# Designing a minibinder against a bacterial nucleotidyltransferase

The target is a bacterial nucleotidyltransferase: MVQRIAGMRRELSERFSVTRIGVFGSFARGEAHPDSDVDILVELAEPTYDNYMDLKFPLEEVLERPVDLVMADAVKPRLKPIIAQEVLYA

The starting binder is: PSLDEALRRVERAVERLIEESDDVDEVFRRIQGLLRPLFERYGIGAVRRLARANERFMREVRRRVGARAQ

The structures and binding effects that follow, however believable, are computed and have not been measured.

## The binder's second and third helices

What is the expected effect of changing binder Leu35 to Arg, in helix 2? The starting design, our incumbent, has no reliable placement on the target, so its residues have no known partners. The substitution is expected to diminish binding. The variant cannot be placed either, leaving the cause unknown.

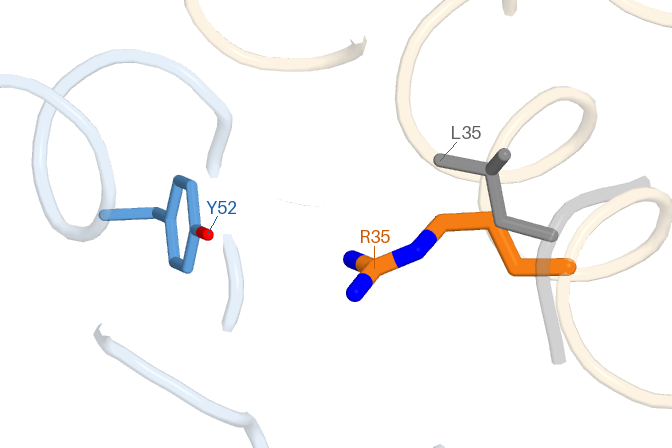
Leu35 to Arg with target Tyr52, the old binder laid onto the new pose (old side chain gray, new orange, target residues blue). In every panel, a dashed line is a polar contact in that particular model; some don't hold up in repeat predictions, and the text doesn't count them.

Is Glu55 to Tyr, in binder helix 3, tolerated without loss of affinity? No, affinity is predicted to fall. An aromatic ring replaces an acid, but neither has trustworthy contacts to explain the result.

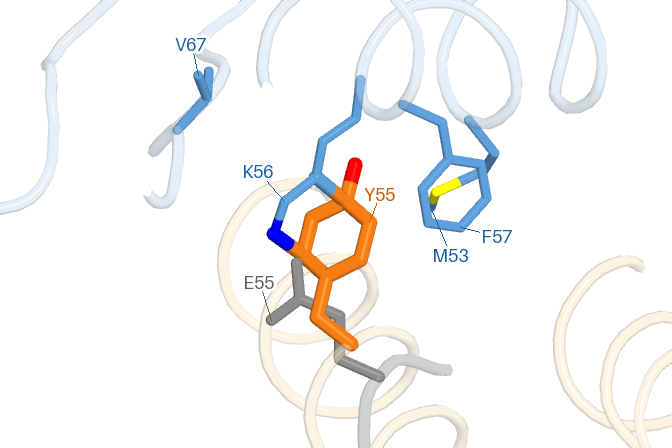
Glu55 to Tyr, with target Met53, Lys56, Phe57 and Val67.

Suppose Gln32 to Arg and Arg36 to Gly enter helix 2 together. What happens to binding? It is predicted to weaken. The pose stays uncertain, and this trial cannot separate the two effects.

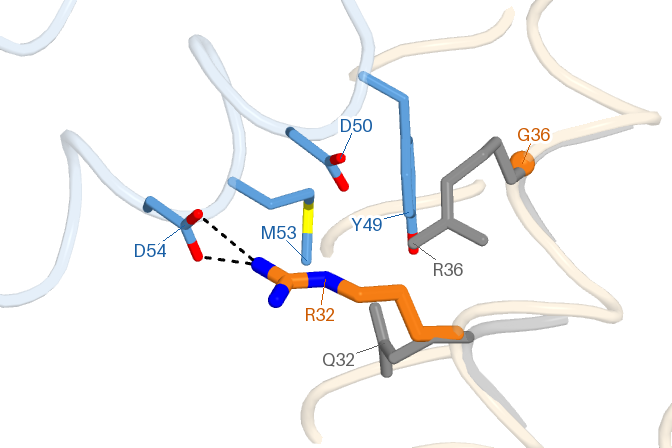
Gln32 to Arg and Arg36 to Gly, with target Tyr49, Asp50, Met53 and Asp54.

Does Val47 to Lys, in helix 3, make a better, worse or equivalent binder? A worse one, by prediction. A long, charged side chain replaces a compact hydrophobic one, and the binder still finds no definite site.

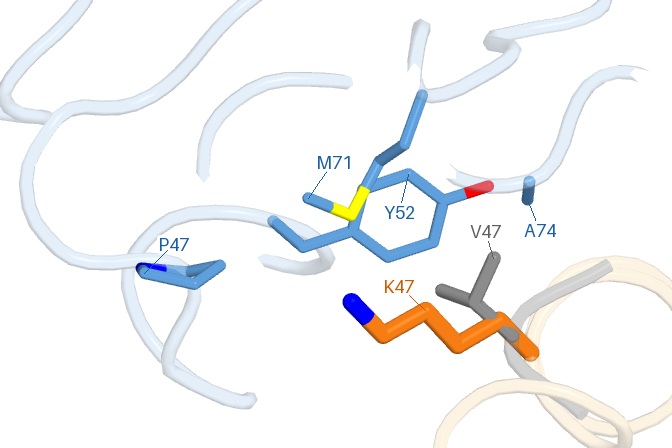
Val47 to Lys, with target Pro47, Tyr52, Met71 and Ala74.

Could Arg36 to Gly alone give a tighter hold? No, the modelled hold stays similar. With the pose unresolved, this says little about what the arginine could do in a well-seated binder.

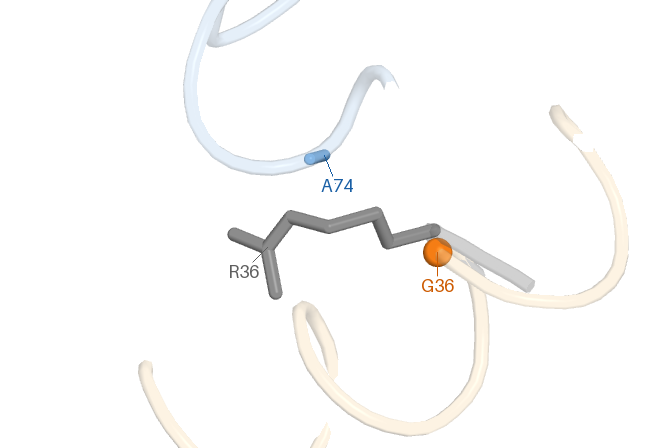
Arg36 to Gly with target Ala74, the old binder laid onto the new pose.

What should we expect from Ile44 to Tyr, in helix 3? Binding is expected to diminish. Tyrosine is bulkier, but without a dependable pose we cannot claim a clash.

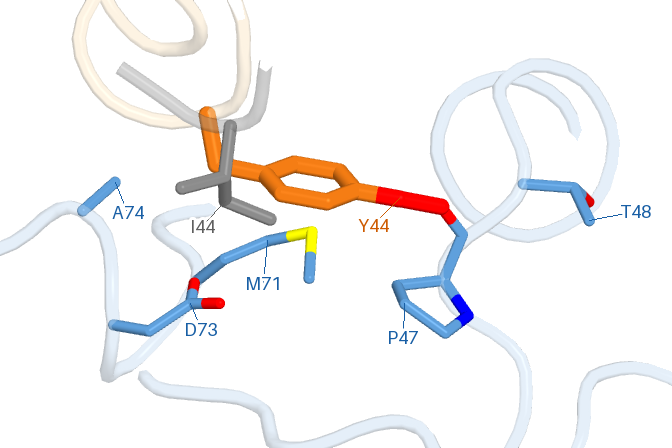
Ile44 to Tyr, with target Pro47, Thr48, Met71, Asp73 and Ala74.

Can the binder take Gln32 to Ala without losing affinity? No, computed affinity drops. Alanine removes a polar amide whose partners, if any, are unknown.

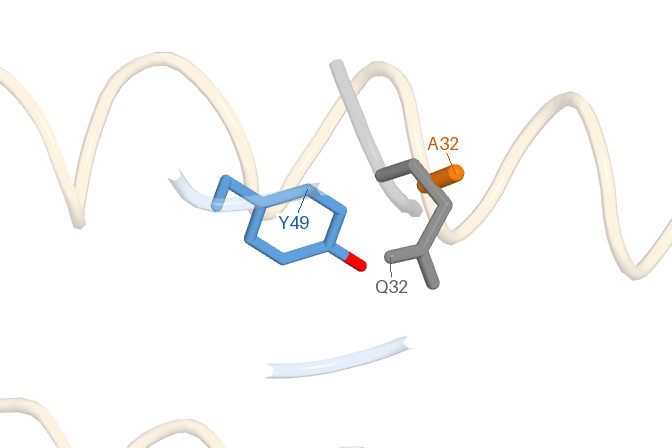
Gln32 to Ala, with target Tyr49.

Suppose we introduce Arg48 to Tyr in helix 3. What follows? The model suggests weaker binding. A positive charge is gone, though the placement is too doubtful to say whether that matters.

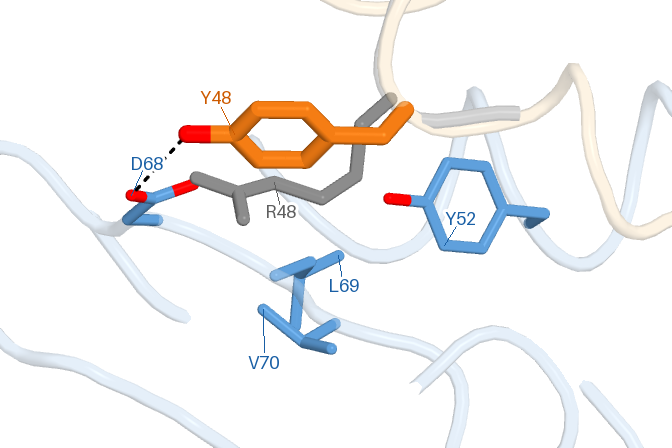
Arg48 to Tyr, with target Tyr52, Asp68, Leu69 and Val70.

Consider Leu50 to Lys, also in helix 3: better, worse or equivalent? Worse, the prediction says. Burying a charge is generally costly, but no reliable contacts show that happening here.

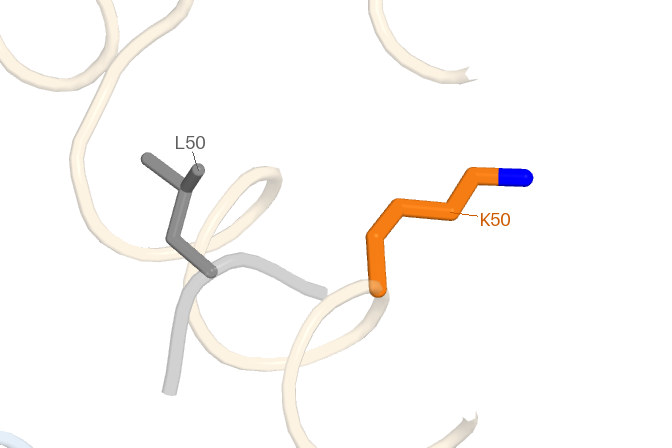
Leu50 to Lys, the old binder laid onto the new pose, with no target residue near enough to draw.

Could Leu50 to Phe tighten the hold? No, the predicted hold is looser, and the pose remains unsettled. Since a charged and an aromatic replacement both fare worse, leucine may simply fit the binder's own fold better.

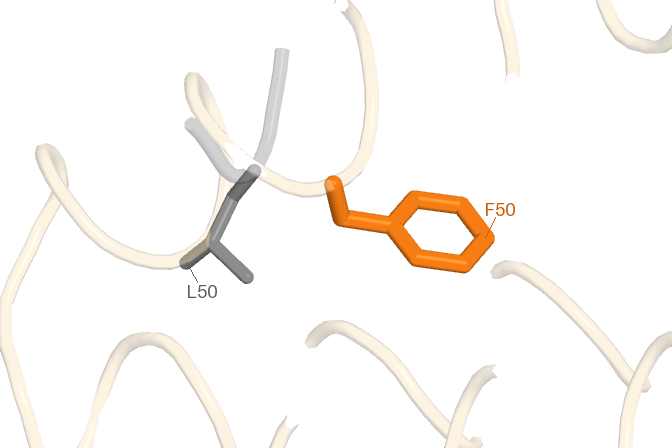
Leu50 to Phe, the old binder laid onto the new pose, with no target residue in range.

How is Asn54 to Trp, in helix 3, expected to affect binding? It is expected to reduce it. The large ring brings no credible pose, so the reason stays open.

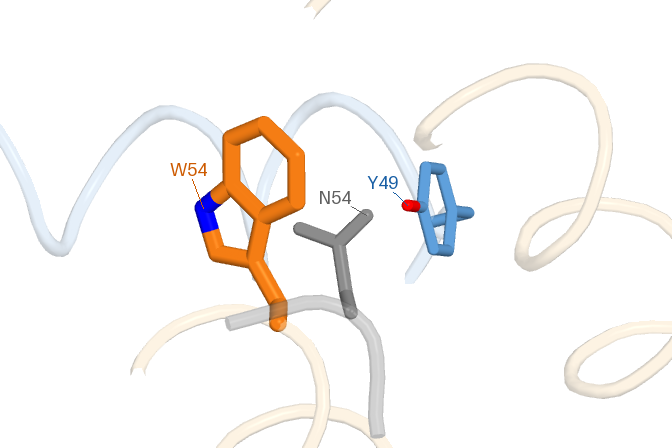
Asn54 to Trp, with target Tyr49.

Are Gln32 to Arg and Val47 to Ala, neither position having known partners, tolerated together? Yes, and predicted affinity even improves. The binder now has a well-defined pose. Its Arg32 rests on target Tyr49 and forms salt bridges with Asp50 and Asp54, while its Ala47 sits against target Tyr52.

Plausibly the arginine complements the acidic patch while the small alanine lets helix 3 approach closely. Neither is tested alone, and Arg32 fared worse when paired with Gly36, so the credit belongs to the pair. Both substitutions are carried into the new incumbent.

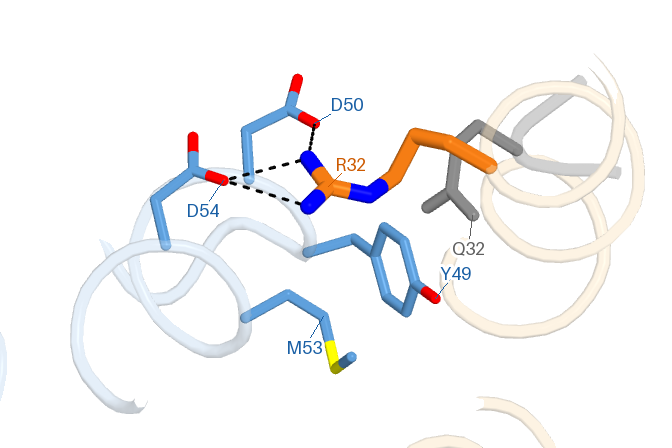
Gln32 to Arg, with target Tyr49, Asp50, Met53 and Asp54.

## Around the target's Met71 and Tyr52

Binder Ile44 lies against target Met71, Asp73 and Ala74. Suppose we change Ile44 to Ser: what happens to binding? It is predicted to improve. Ser44 keeps the Met71 contact and hydrogen bonds to Asp73, and binder Ala51 now meets target Lys56. A small hydroxyl-bearing side chain probably suits the neighbouring carboxylate better than a hydrocarbon does. Tyrosine also has a hydroxyl, but on a much bulkier frame, and it did not help the starting design. Ser44 joins the incumbent.

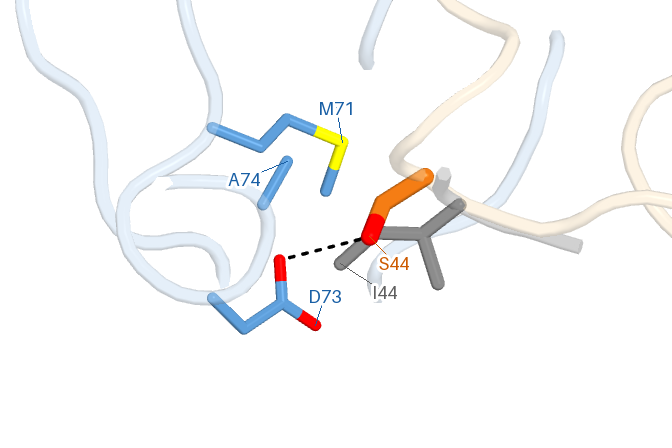
Ile44 to Ser, with target Met71, Asp73 and Ala74.

Binder Ala47 touches target Tyr52. Is Ala47 to Met better, worse or equivalent? Far worse, by prediction. Met47 reaches both Tyr49 and Tyr52, but binder Phe39 loses target Tyr52 and Met71, and Ala51 loses Lys56. The longer side chain seems to wedge the surfaces apart, which is consistent with lysine's poor showing here. The incumbent keeps alanine.

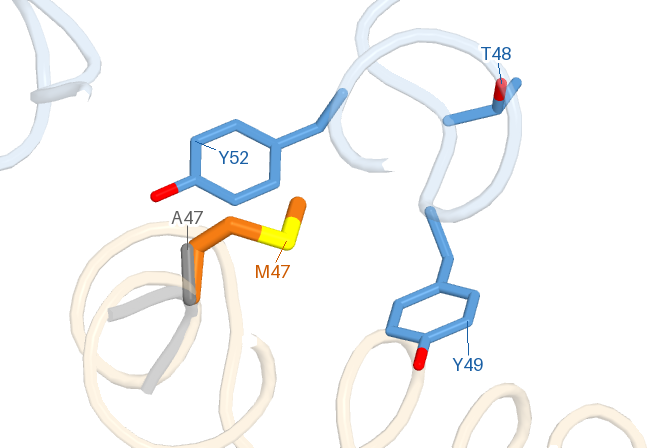
Ala47 to Met, with target Thr48, Tyr49 and Tyr52.

## Helix 2 and the target's Tyr49 and Asp50

Binder Arg36 leans on target Tyr49 and forms a salt bridge with Asp50, while binder Phe39 covers Thr48, Tyr49, Tyr52 and Met71. Could Arg36 to His with Phe39 to Met give a tighter hold? No, the modelled hold loosens. His36 keeps Tyr49 but lacks the salt bridge, and Met39 keeps all of the phenylalanine's partners except Tyr52. Binder Arg32 also parts from Tyr49, and Ala51 from Lys56. Losing the charge, the ring or both may be responsible, and neither substitution is kept.

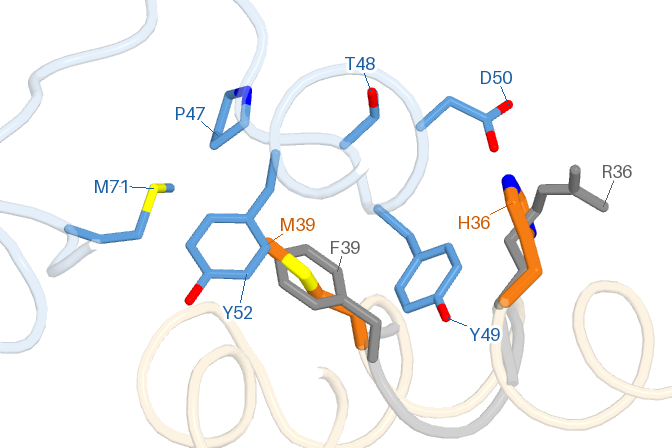
Arg36 to His and Phe39 to Met, with target Pro47, Thr48, Tyr49, Asp50, Tyr52 and Met71.

Binder Leu35 also touches target Tyr49, beside Arg36 and its bridge to Asp50. What is the expected effect of Leu35 to Ala with Arg36 to Tyr? Binding is expected to diminish sharply, and the binder can no longer be placed reliably. Removing hydrophobic support for Tyr49 together with a charge pair may undo the anchoring, though we cannot divide the blame. The incumbent stands.

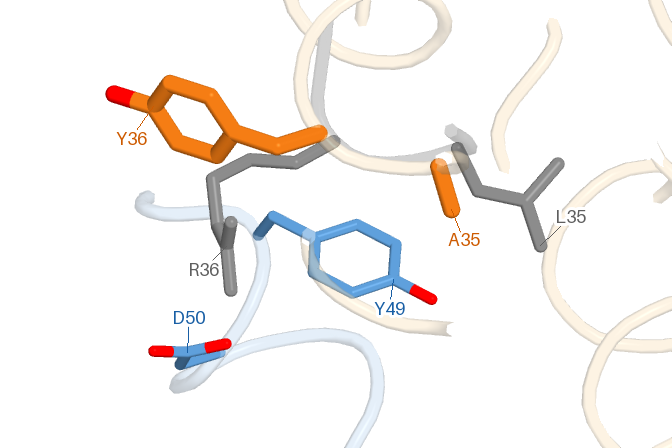
Leu35 to Ala and Arg36 to Tyr, with target Tyr49 and Asp50.

## Helix 3 and the target's Met53 and Lys56

Binder Asn54 contacts target Met53. Is Asn54 to Gln tolerated without loss of affinity? Yes, and computed affinity rises. Gln54 keeps Met53, lies against Tyr49 and hydrogen bonds to it, and the backbone of binder Leu50 gains a hydrogen bond to that tyrosine too. One extra methylene apparently brings the amide within reach without tryptophan's bulk. The gain comes even though binder Phe39 loses Tyr52 and Ala51 loses Lys56, so those contacts alone are unlikely to explain the earlier declines. Gln54 enters the incumbent.

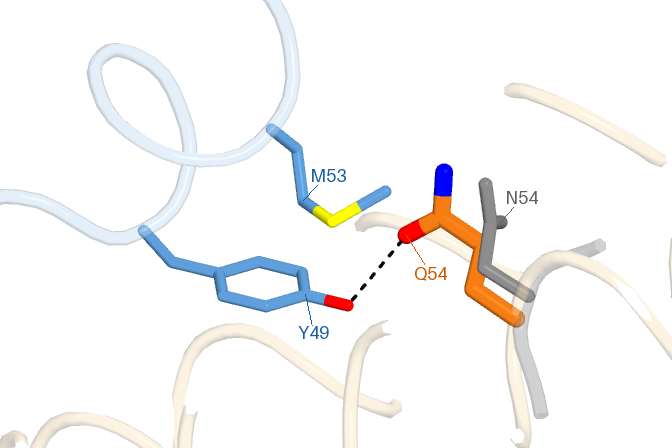
Asn54 to Gln, with target Tyr49 and Met53.

Binder Glu55 forms a salt bridge with target Lys56 and sits near target Glu60. Suppose we change Glu55 to Ile: what happens? Binding is predicted to improve. Ile55 only grazes Lys56 and Phe57, but binder Arg32 gains Met53 and Ala51 regains Lys56. Relief from repulsion by Glu60, with closer packing nearby, may outweigh the lost bridge. Tyrosine also removed the acid yet fared worse in the starting design, so the benefit probably depends on side-chain shape or an established pose. Ile55 is retained.

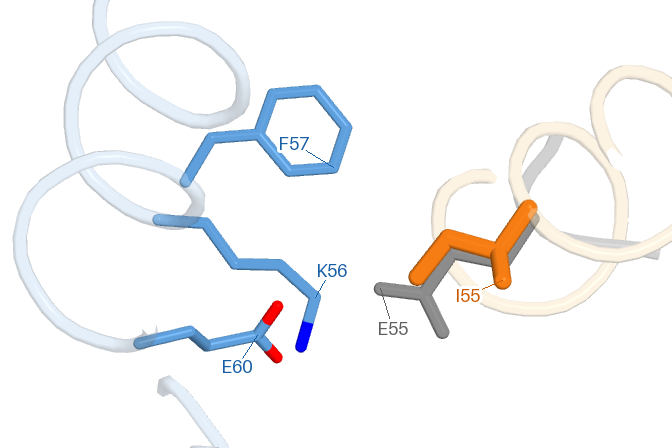
Glu55 to Ile, with target Lys56, Phe57 and Glu60.

## What the target asks of a binder

The best design combines Gln32 to Arg, Ile44 to Ser, Val47 to Ala, Asn54 to Gln and Glu55 to Ile. It has a confidently modelled interface and is predicted to bind far better than the start.

Its sequence is: PSLDEALRRVERAVERLIEESDDVDEVFRRIRGLLRPLFERYGSGAARRLARAQIRFMREVRRRVGARAQ

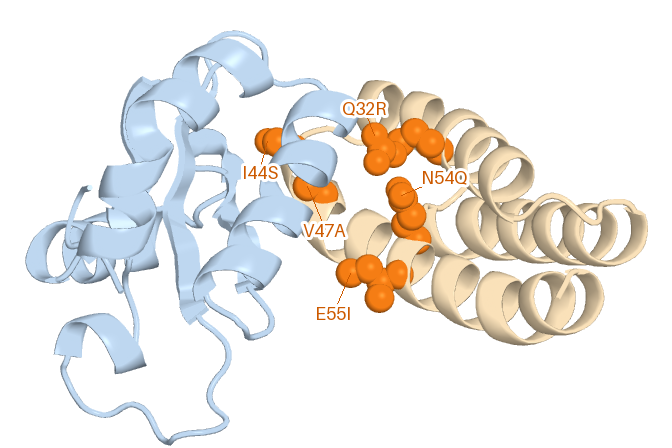
The final complex, with the target pale blue, the binder pale orange and side chains that differ from the start as orange spheres.

The predictions favor surrounding target Tyr49, using hydrophobic binder residues at 35 and 39 and hydrogen bonds from Gln54 and the Leu50 backbone. They also favor positive charge facing the target's acids: Arg32 pairs with Asp50 and Asp54, Arg36 with Asp50, and Arg48 with Asp68. Binder Phe39 extends the packing to Pro47, Thr48 and Met71, while Ala51 meets Met53 and Lys56, and Met58 meets Phe57.

Along helix 3, the models prefer a small residue at 47 against target Tyr52, a small hydrogen-bond donor at 44 beside Asp73, and an uncharged aliphatic residue at 55. They argue against long side chains at 47, large rings at 44 and 54, an acid near target Glu60, and giving up Arg36 together with either Leu35 or Phe39.